Scientist: What surface does the binder cover?

Colleague: A patch of helices and loops, mixing hydrophobic and charged side chains, on a PIN domain nuclease from Candidatus Paceibacterota. Every structure and binding outcome here comes from computation, not experiment.

Scientist: The target is: MKSYLLDTHAFLWWATNDDRMNVKTRRLLIDGQNVIYLSLCSAWEISLKQEKLKDFVVGISIKKLFSESQFKILPIELNHIAGLNKLPKIHKDPFDRLLASQAMSEELVLITNDKKLAEYPIETIIC

The starting nanobody, our first template, is: QVQLQESGGGLVQAGGSLRLSCAASGNSSAINGMGWYRQAPGKEREFVAAIISRIGADYADSVKGRFTISRDNAKNTVYLQMNSLKPEDTAVYYCASKLSEYWGQGTQVTVSS

The two are predicted to dock like this:
Amino acid sequence: MKSYLLDTHAFLWWATNDDRMNVKTRRLLIDGQNVIYLSLCSAWEISLKQEKLKDFVVGISIKKLFSESQFKILPIELNHIAGLNKLPKIHKDPFDRLLASQAMSEELVLITNDKKLAEYPIETIIC
Amino acid sequence: QVQLQESGGGLVQAGGSLRLSCAASGNSSAINGMGWYRQAPGKEREFVAAIISRIGADYADSVKGRFTISRDNAKNTVYLQMNSLKPEDTAVYYCASKLSEYWGQGTQVTVSS
Repeated sequence: MKSYLLDTHAFLWWATNDDRMNVKTRRLLIDGQNVIYLSLCSAWEISLKQEKLKDFVVGISIKKLFSESQFKILPIELNHIAGLNKLPKIHKDPFDRLLASQAMSEELVLITNDKKLAEYPIETIIC
Repeated sequence: QVQLQESGGGLVQAGGSLRLSCAASGNSSAINGMGWYRQAPGKEREFVAAIISRIGADYADSVKGRFTISRDNAKNTVYLQMNSLKPEDTAVYYCASKLSEYWGQGTQVTVSS
């Protein structure tokens, strides 16, 4: 059984019922038989963006966002950070790179709207 | 394209109440994730309240217990009920939608002592 990892935008699109997310991904996320992870990497990215009021509509506390999502929390481990060295240098976004490393290390399918992430040695679903 | 229009601002005495409205047009999902922000003269824009479909509502500490955010899907509108207003609530209030991609033009709220 495959398990999934949301990238930050995919999570926020889910949280807001954003109609930019495709139907297949919506069905995947609401199916209670799928194991869906939400990384503390996304919590960090959201917190940083909240401080600067950039790119995200989010004043809601990170604690509430995560507790109400009912996704499994994926902590950041040293092997995720060390795994960054195994990634090709496709782009600069440190949050996306760490999410890709976590997906690789934990054998998760990364759900993302960023086609560049599909160029990493990981399985992706474009949301 | 989403367009947001705030209304309901004005002058009110301390202790009074106002209800702000943010009407959305152009996209039916616009009100699924909306927030209210405010900016007082000489200060940075700050978070006030937000409502997100799958998450619920949350508030800045400074307004908890006094302000209530709500949503009316039929009117495609989000409201901010502001009770027990204080002079420090004086600001231009903005609504934002779709992960802060869209902003309204703002409505002035002035609370006199």

Numbering runs sequentially along each chain, without an antibody scheme. Take Ala50Met/Leu99Ala. Binder Ala50 touches target Ile60, while Leu99 meets target Leu12, Phe56 and Val57. True or false: this design is predicted to bind less tightly than the template.

Colleague: True, far less, with no reliable pose. Methionine may crowd Ile60, or alanine may leave a hydrophobic gap.

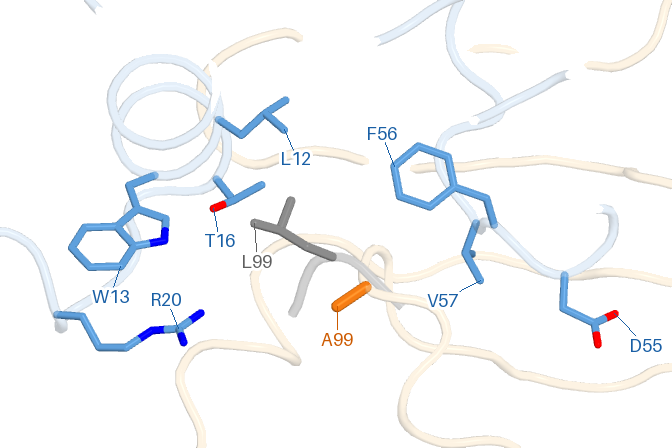
Leu99Ala near target Leu12, Phe56 and Val57, with the old side chain gray, the new orange and target residues blue. Each close-up shows one of several predicted models, with close polar atoms joined by dashes; some don't hold up in repeat predictions, and the text doesn't count them.

Scientist: Leu99Phe/Ser100Gly changes that CDR3 leucine and a serine hydrogen-bonded to target Val57's backbone. Predicted gain, loss or neutral?

Colleague: Gain, making this the template. Phe99 rests against target Leu12, Thr16 and Val58, and binder Trp103 reaches Val57. The ring may fill this hydrophobic patch better, or glycine may help the loop settle.

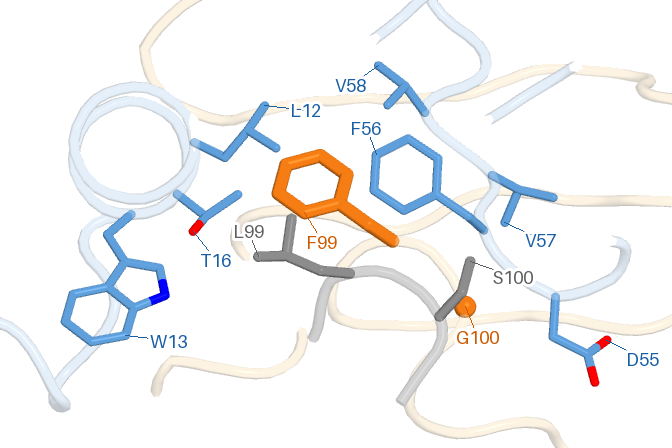
Leu99Phe/Ser100Gly near target Leu12, Thr16, Val57 and Val58.

Scientist: Binder Gly33 grazes target Thr16, and Ser53 grazes Ala15 and Asn17. Is Gly33Ser/Ser53Gly likely to strengthen binding?

Colleague: No, it probably weakens it greatly. No dependable pose emerges, and such light contacts don't explain why.

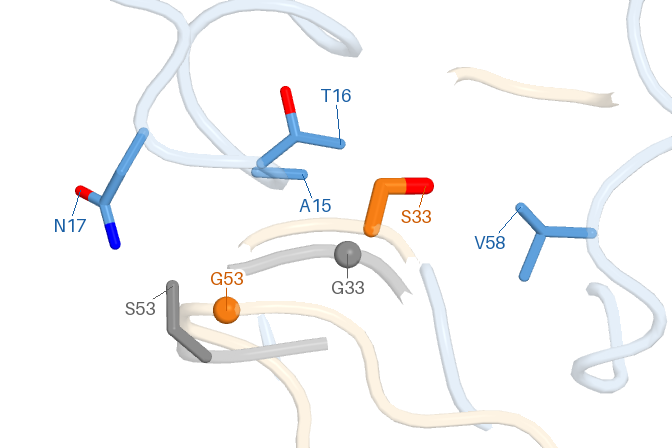
Gly33Ser/Ser53Gly near target Ala15, Thr16 and Asn17.

Scientist: Gly56Lys replaces a CDR2 glycine that skims target Ile60 and Lys64. True or false: predicted binding weakens.

Colleague: True, drastically, and the pose becomes uncertain. Lysine may repel Lys64, or the loop may need glycine's flexibility.

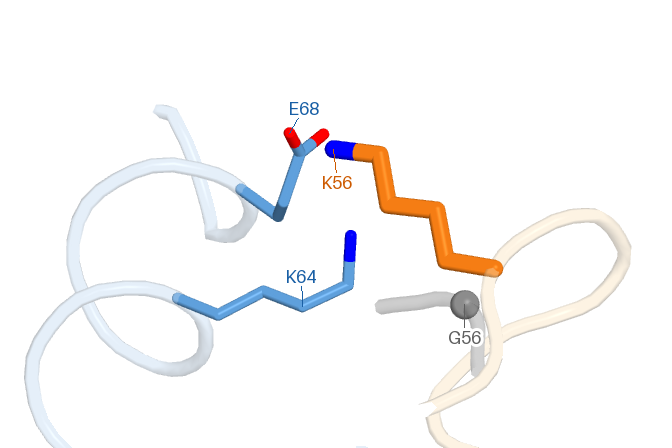
Gly56Lys, laid onto the earlier pose, near target Lys64 and Glu68.

Scientist: How would you label Gly33Ala, at the glycine beside target Thr16?

Colleague: A predicted loss. Ala33 presses on Thr16, as does binder Ser53, so added contact needn't help. Space there may be tight.

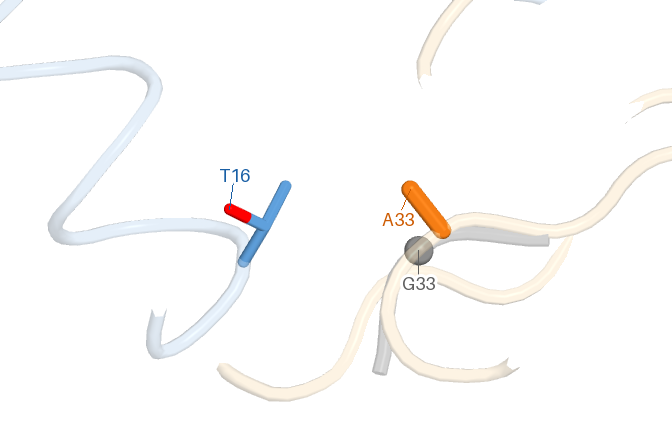
Gly33Ala beside target Thr16.

Scientist: Binder Arg54 lies against target Trp14 and Ala15, hydrogen-bonding to their backbones and to Asn17. Glu101 forms a salt bridge with target Arg20. Should Arg54Lys/Glu101Tyr strengthen binding?

Colleague: No, it is predicted to be far weaker, without a trustworthy pose. Lysine keeps the charge but lacks arginine's flat, hydrogen-bonding head, though tyrosine could also be responsible.

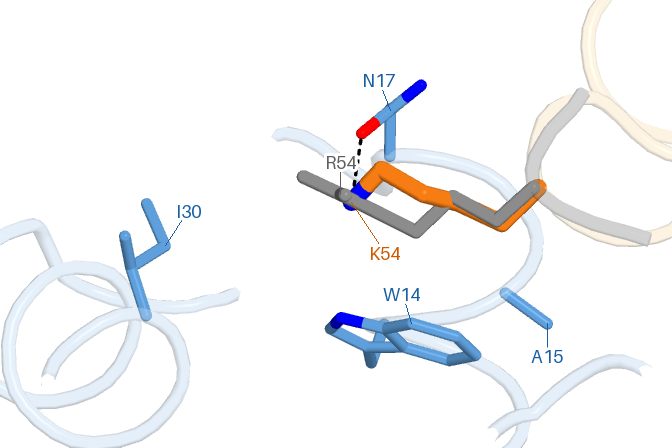
Arg54Lys near target Trp14, Ala15 and Asn17.

Scientist: Gly33Ala/Asp58Glu also alters a CDR2 aspartate that hydrogen-bonds to target Ser61 and touches Ile60 and Lys64. True or false: modelled binding falls.

Colleague: True. Glu58 keeps those interactions, and Ala33 again meets Thr16. Alanine alone already hurts, so it may account for this.

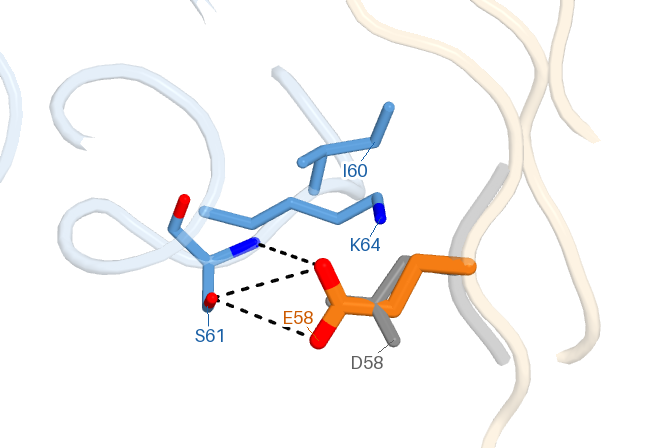
Asp58Glu near target Ile60, Ser61 and Lys64.

Scientist: Ile52Leu/Arg54Thr changes that arginine and an isoleucine touching target Ala15 and Ile60. Gain, loss or neutral?

Colleague: A large predicted loss. Leu52 loses Ala15, while Thr54 drops the hydrogen bonds to Trp14 and Asn17. Both changes plausibly loosen CDR2's hold.

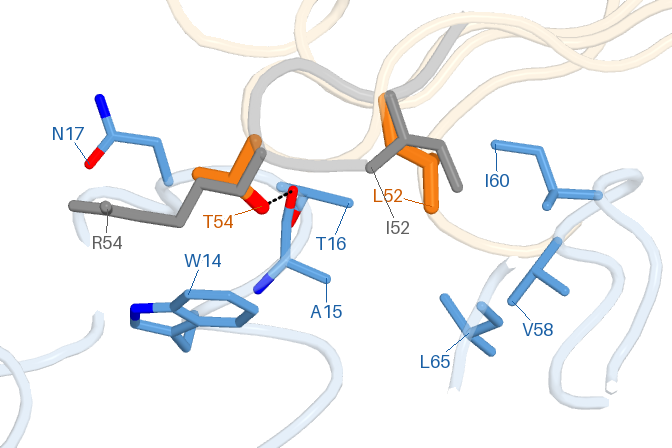
Ile52Leu/Arg54Thr near target Trp14, Ala15, Asn17 and Ile60.

Scientist: Gly33Ser/Ala57Gly edits the glycine by target Thr16 and an alanine brushing target Lys64. Is stronger binding likely?

Colleague: No, much weaker binding is predicted. Gly57 gains a backbone hydrogen bond to Lys64, but Ser33 contacts Thr16 while binder Asn32 loses it. Crowding could be the cause, or a floppier CDR2.

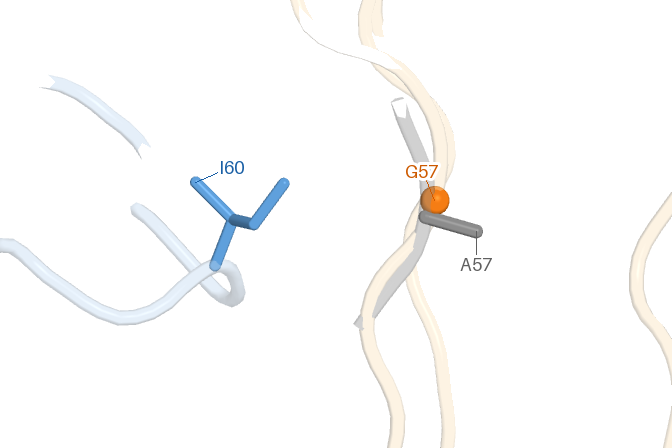
Ala57Gly near target Ile60.

Scientist: CDR3's Lys98 pairs with target Asp18 but sits near Arg20. True or false: Lys98Ile is predicted to bind less tightly.

Colleague: False; it is predicted to bind more tightly and becomes the template. Ile98 takes over Phe99's contacts with target Thr16 and Val58 and its backbone bond to Val57. Framework Tyr37 also bonds to Val57, and Arg45 reaches target Leu53. Hydrophobic packing and relief from repulsion apparently outweigh the salt bridge.

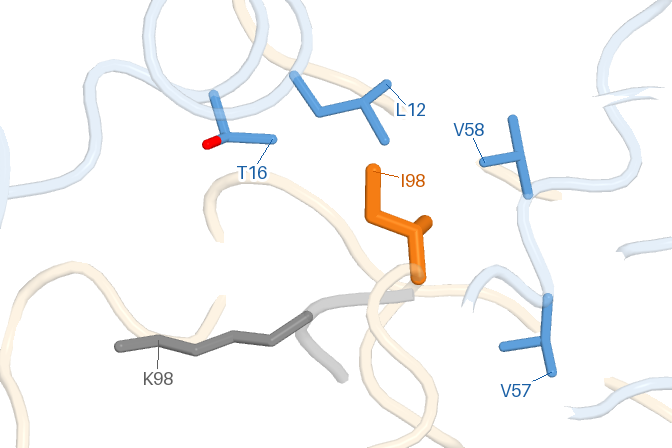
Lys98Ile, with the old binder laid onto the new pose, near target Thr16, Val57 and Val58.

Scientist: Binder Asn32 hydrogen-bonds to target Thr16's backbone, and Arg54 still holds Trp14, Ala15 and Asn17. Your label for Asn32Phe/Arg54Ser?

Colleague: A severe predicted loss, with no credible pose. Phenylalanine's side chain cannot hydrogen-bond, and serine lacks arginine's reach; either could matter.

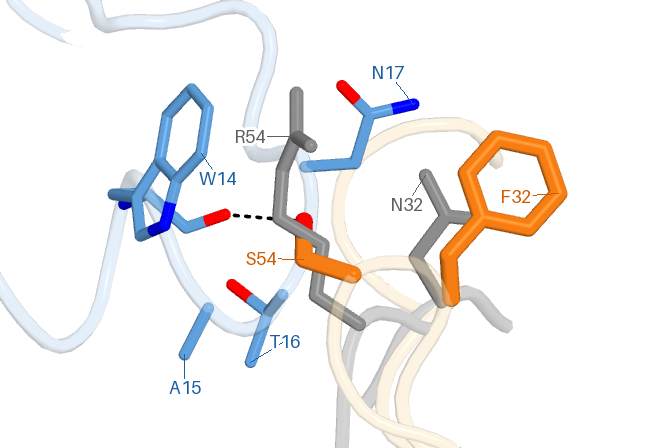
Asn32Phe/Arg54Ser near target Trp14, Ala15, Thr16 and Asn17.

Scientist: Binder Asn27 hardly reaches target Asp19, while Ile55 nestles among target Ala15, Ile60, Lys64, Leu65 and Glu68. Is Asn27Arg/Ile55Pro likely to help?

Colleague: No, it probably weakens binding. Arg27 gains salt bridges to target Asp18 and Asp19 but approaches Arg20, and Pro55 loses Ala15. Repulsion or a distorted loop may outweigh the new bridges.

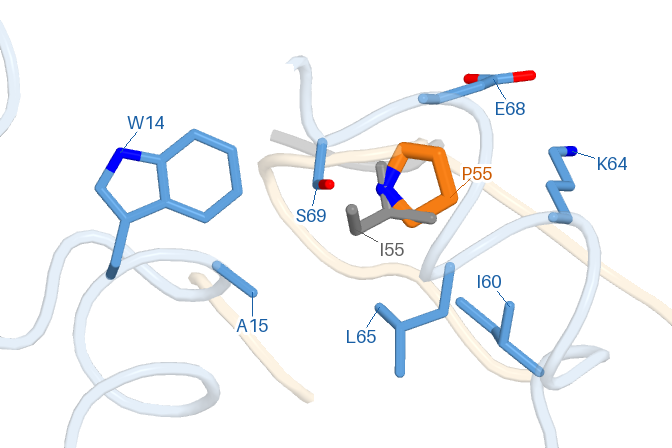
Ile55Pro near target Ala15, Ile60, Lys64 and Leu65.

Scientist: Ile31Thr/Ala57Thr changes a residue with no lasting target contact and the alanine near target Lys64. True or false: predicted binding drops.

Colleague: False; it is roughly equal, so the template stays. Thr57 gains a backbone hydrogen bond to Lys64, but binder Asp58 loses Lys64 and Ile52 loses target Thr16, perhaps cancelling out.

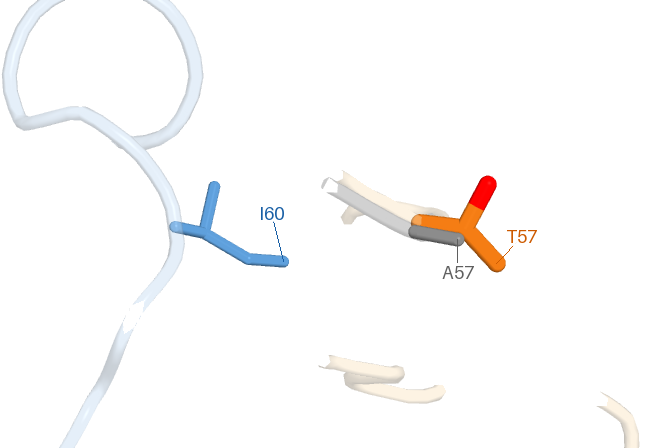
Ala57Thr near target Ile60.

Scientist: Ile55Val/Asp58Leu alters the two CDR2 residues touching both target Ile60 and Lys64. Gain, loss or neutral?

Colleague: A large predicted loss, and the pose shifts. Both leave Ile60, the hydrogen bond to target Ser61 disappears, and framework contacts with target Leu53 and Val57 go too. These residues probably help position the whole binder.

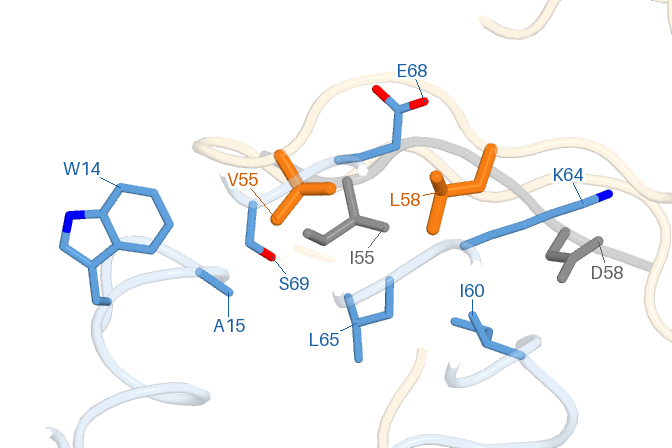
Ile55Val/Asp58Leu near target Ile60, Lys64, Leu65 and Glu68.

Scientist: Ala57Thr/Glu101Asp changes the alanine by target Lys64 and the glutamate paired with target Arg20. Is it likely to strengthen binding?

Colleague: Yes, likely, and it becomes the template. Thr57 again bonds to Lys64, Asp101 has no stable target contact, and binder Tyr37 gains a hydrogen bond to target Gln50. The earlier neutral pair hints that Asp101 contributes, but neither edit appears alone.

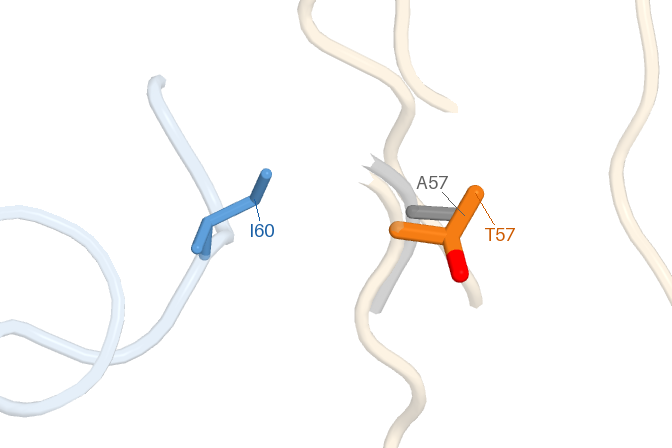
Ala57Thr near target Ile60.

Scientist: Gly33Leu returns to the glycine beside target Thr16. True or false: modelled binding weakens.

Colleague: True, sharply, with no convincing pose. Like alanine and serine, leucine seems too large for this spot.

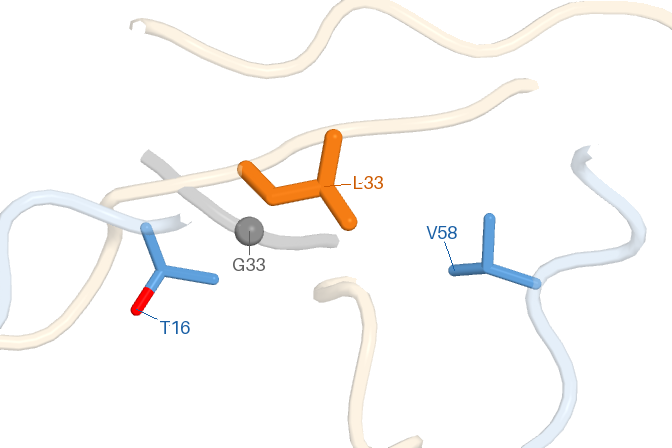
Gly33Leu near target Thr16 and Val58.

Scientist: Which design is best overall?

Colleague: The one carrying Ala57Thr/Lys98Ile/Leu99Phe/Ser100Gly/Glu101Asp, with a confidently modelled interface and far better predicted binding than the start: QVQLQESGGGLVQAGGSLRLSCAASGNSSAINGMGWYRQAPGKEREFVAAIISRIGTDYADSVKGRFTISRDNAKNTVYLQMNSLKPEDTAVYYCASIFGDYWGQGTQVTVSS

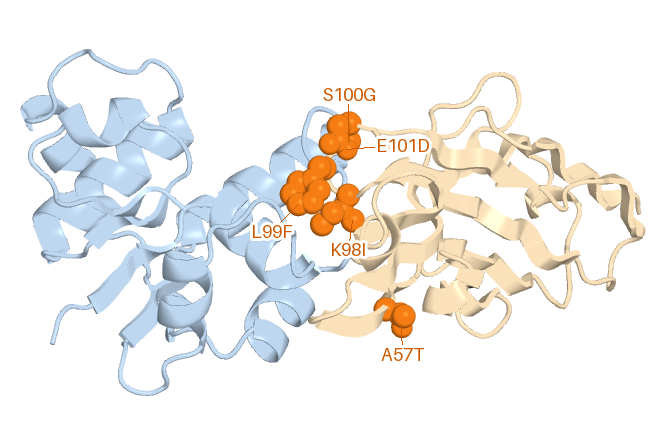
The whole final complex, with the target pale blue, the binder pale orange and changed side chains as orange spheres.

Scientist: What does this target want from a binder?

Colleague: The predictions favor a hydrophobic CDR3: Ile98 against target Thr16 and Val58, and Phe99 against His9, Leu12, Trp13 and Phe56. Binder Tyr37, Arg45 and Trp103 add framework contacts around target Leu53 and Val57. In CDR2, they favor isoleucines at 52 and 55 over target Ala15 and Ile60, Arg54 bonding along Trp14, Ala15 and Asn17, and an acidic residue at 58 facing Ser61, though that evidence comes from paired edits.

They disfavor replacing binder Gly33, putting lysine at 56, and pursuing salt bridges around target Asp18 and Arg20 at the expense of packing.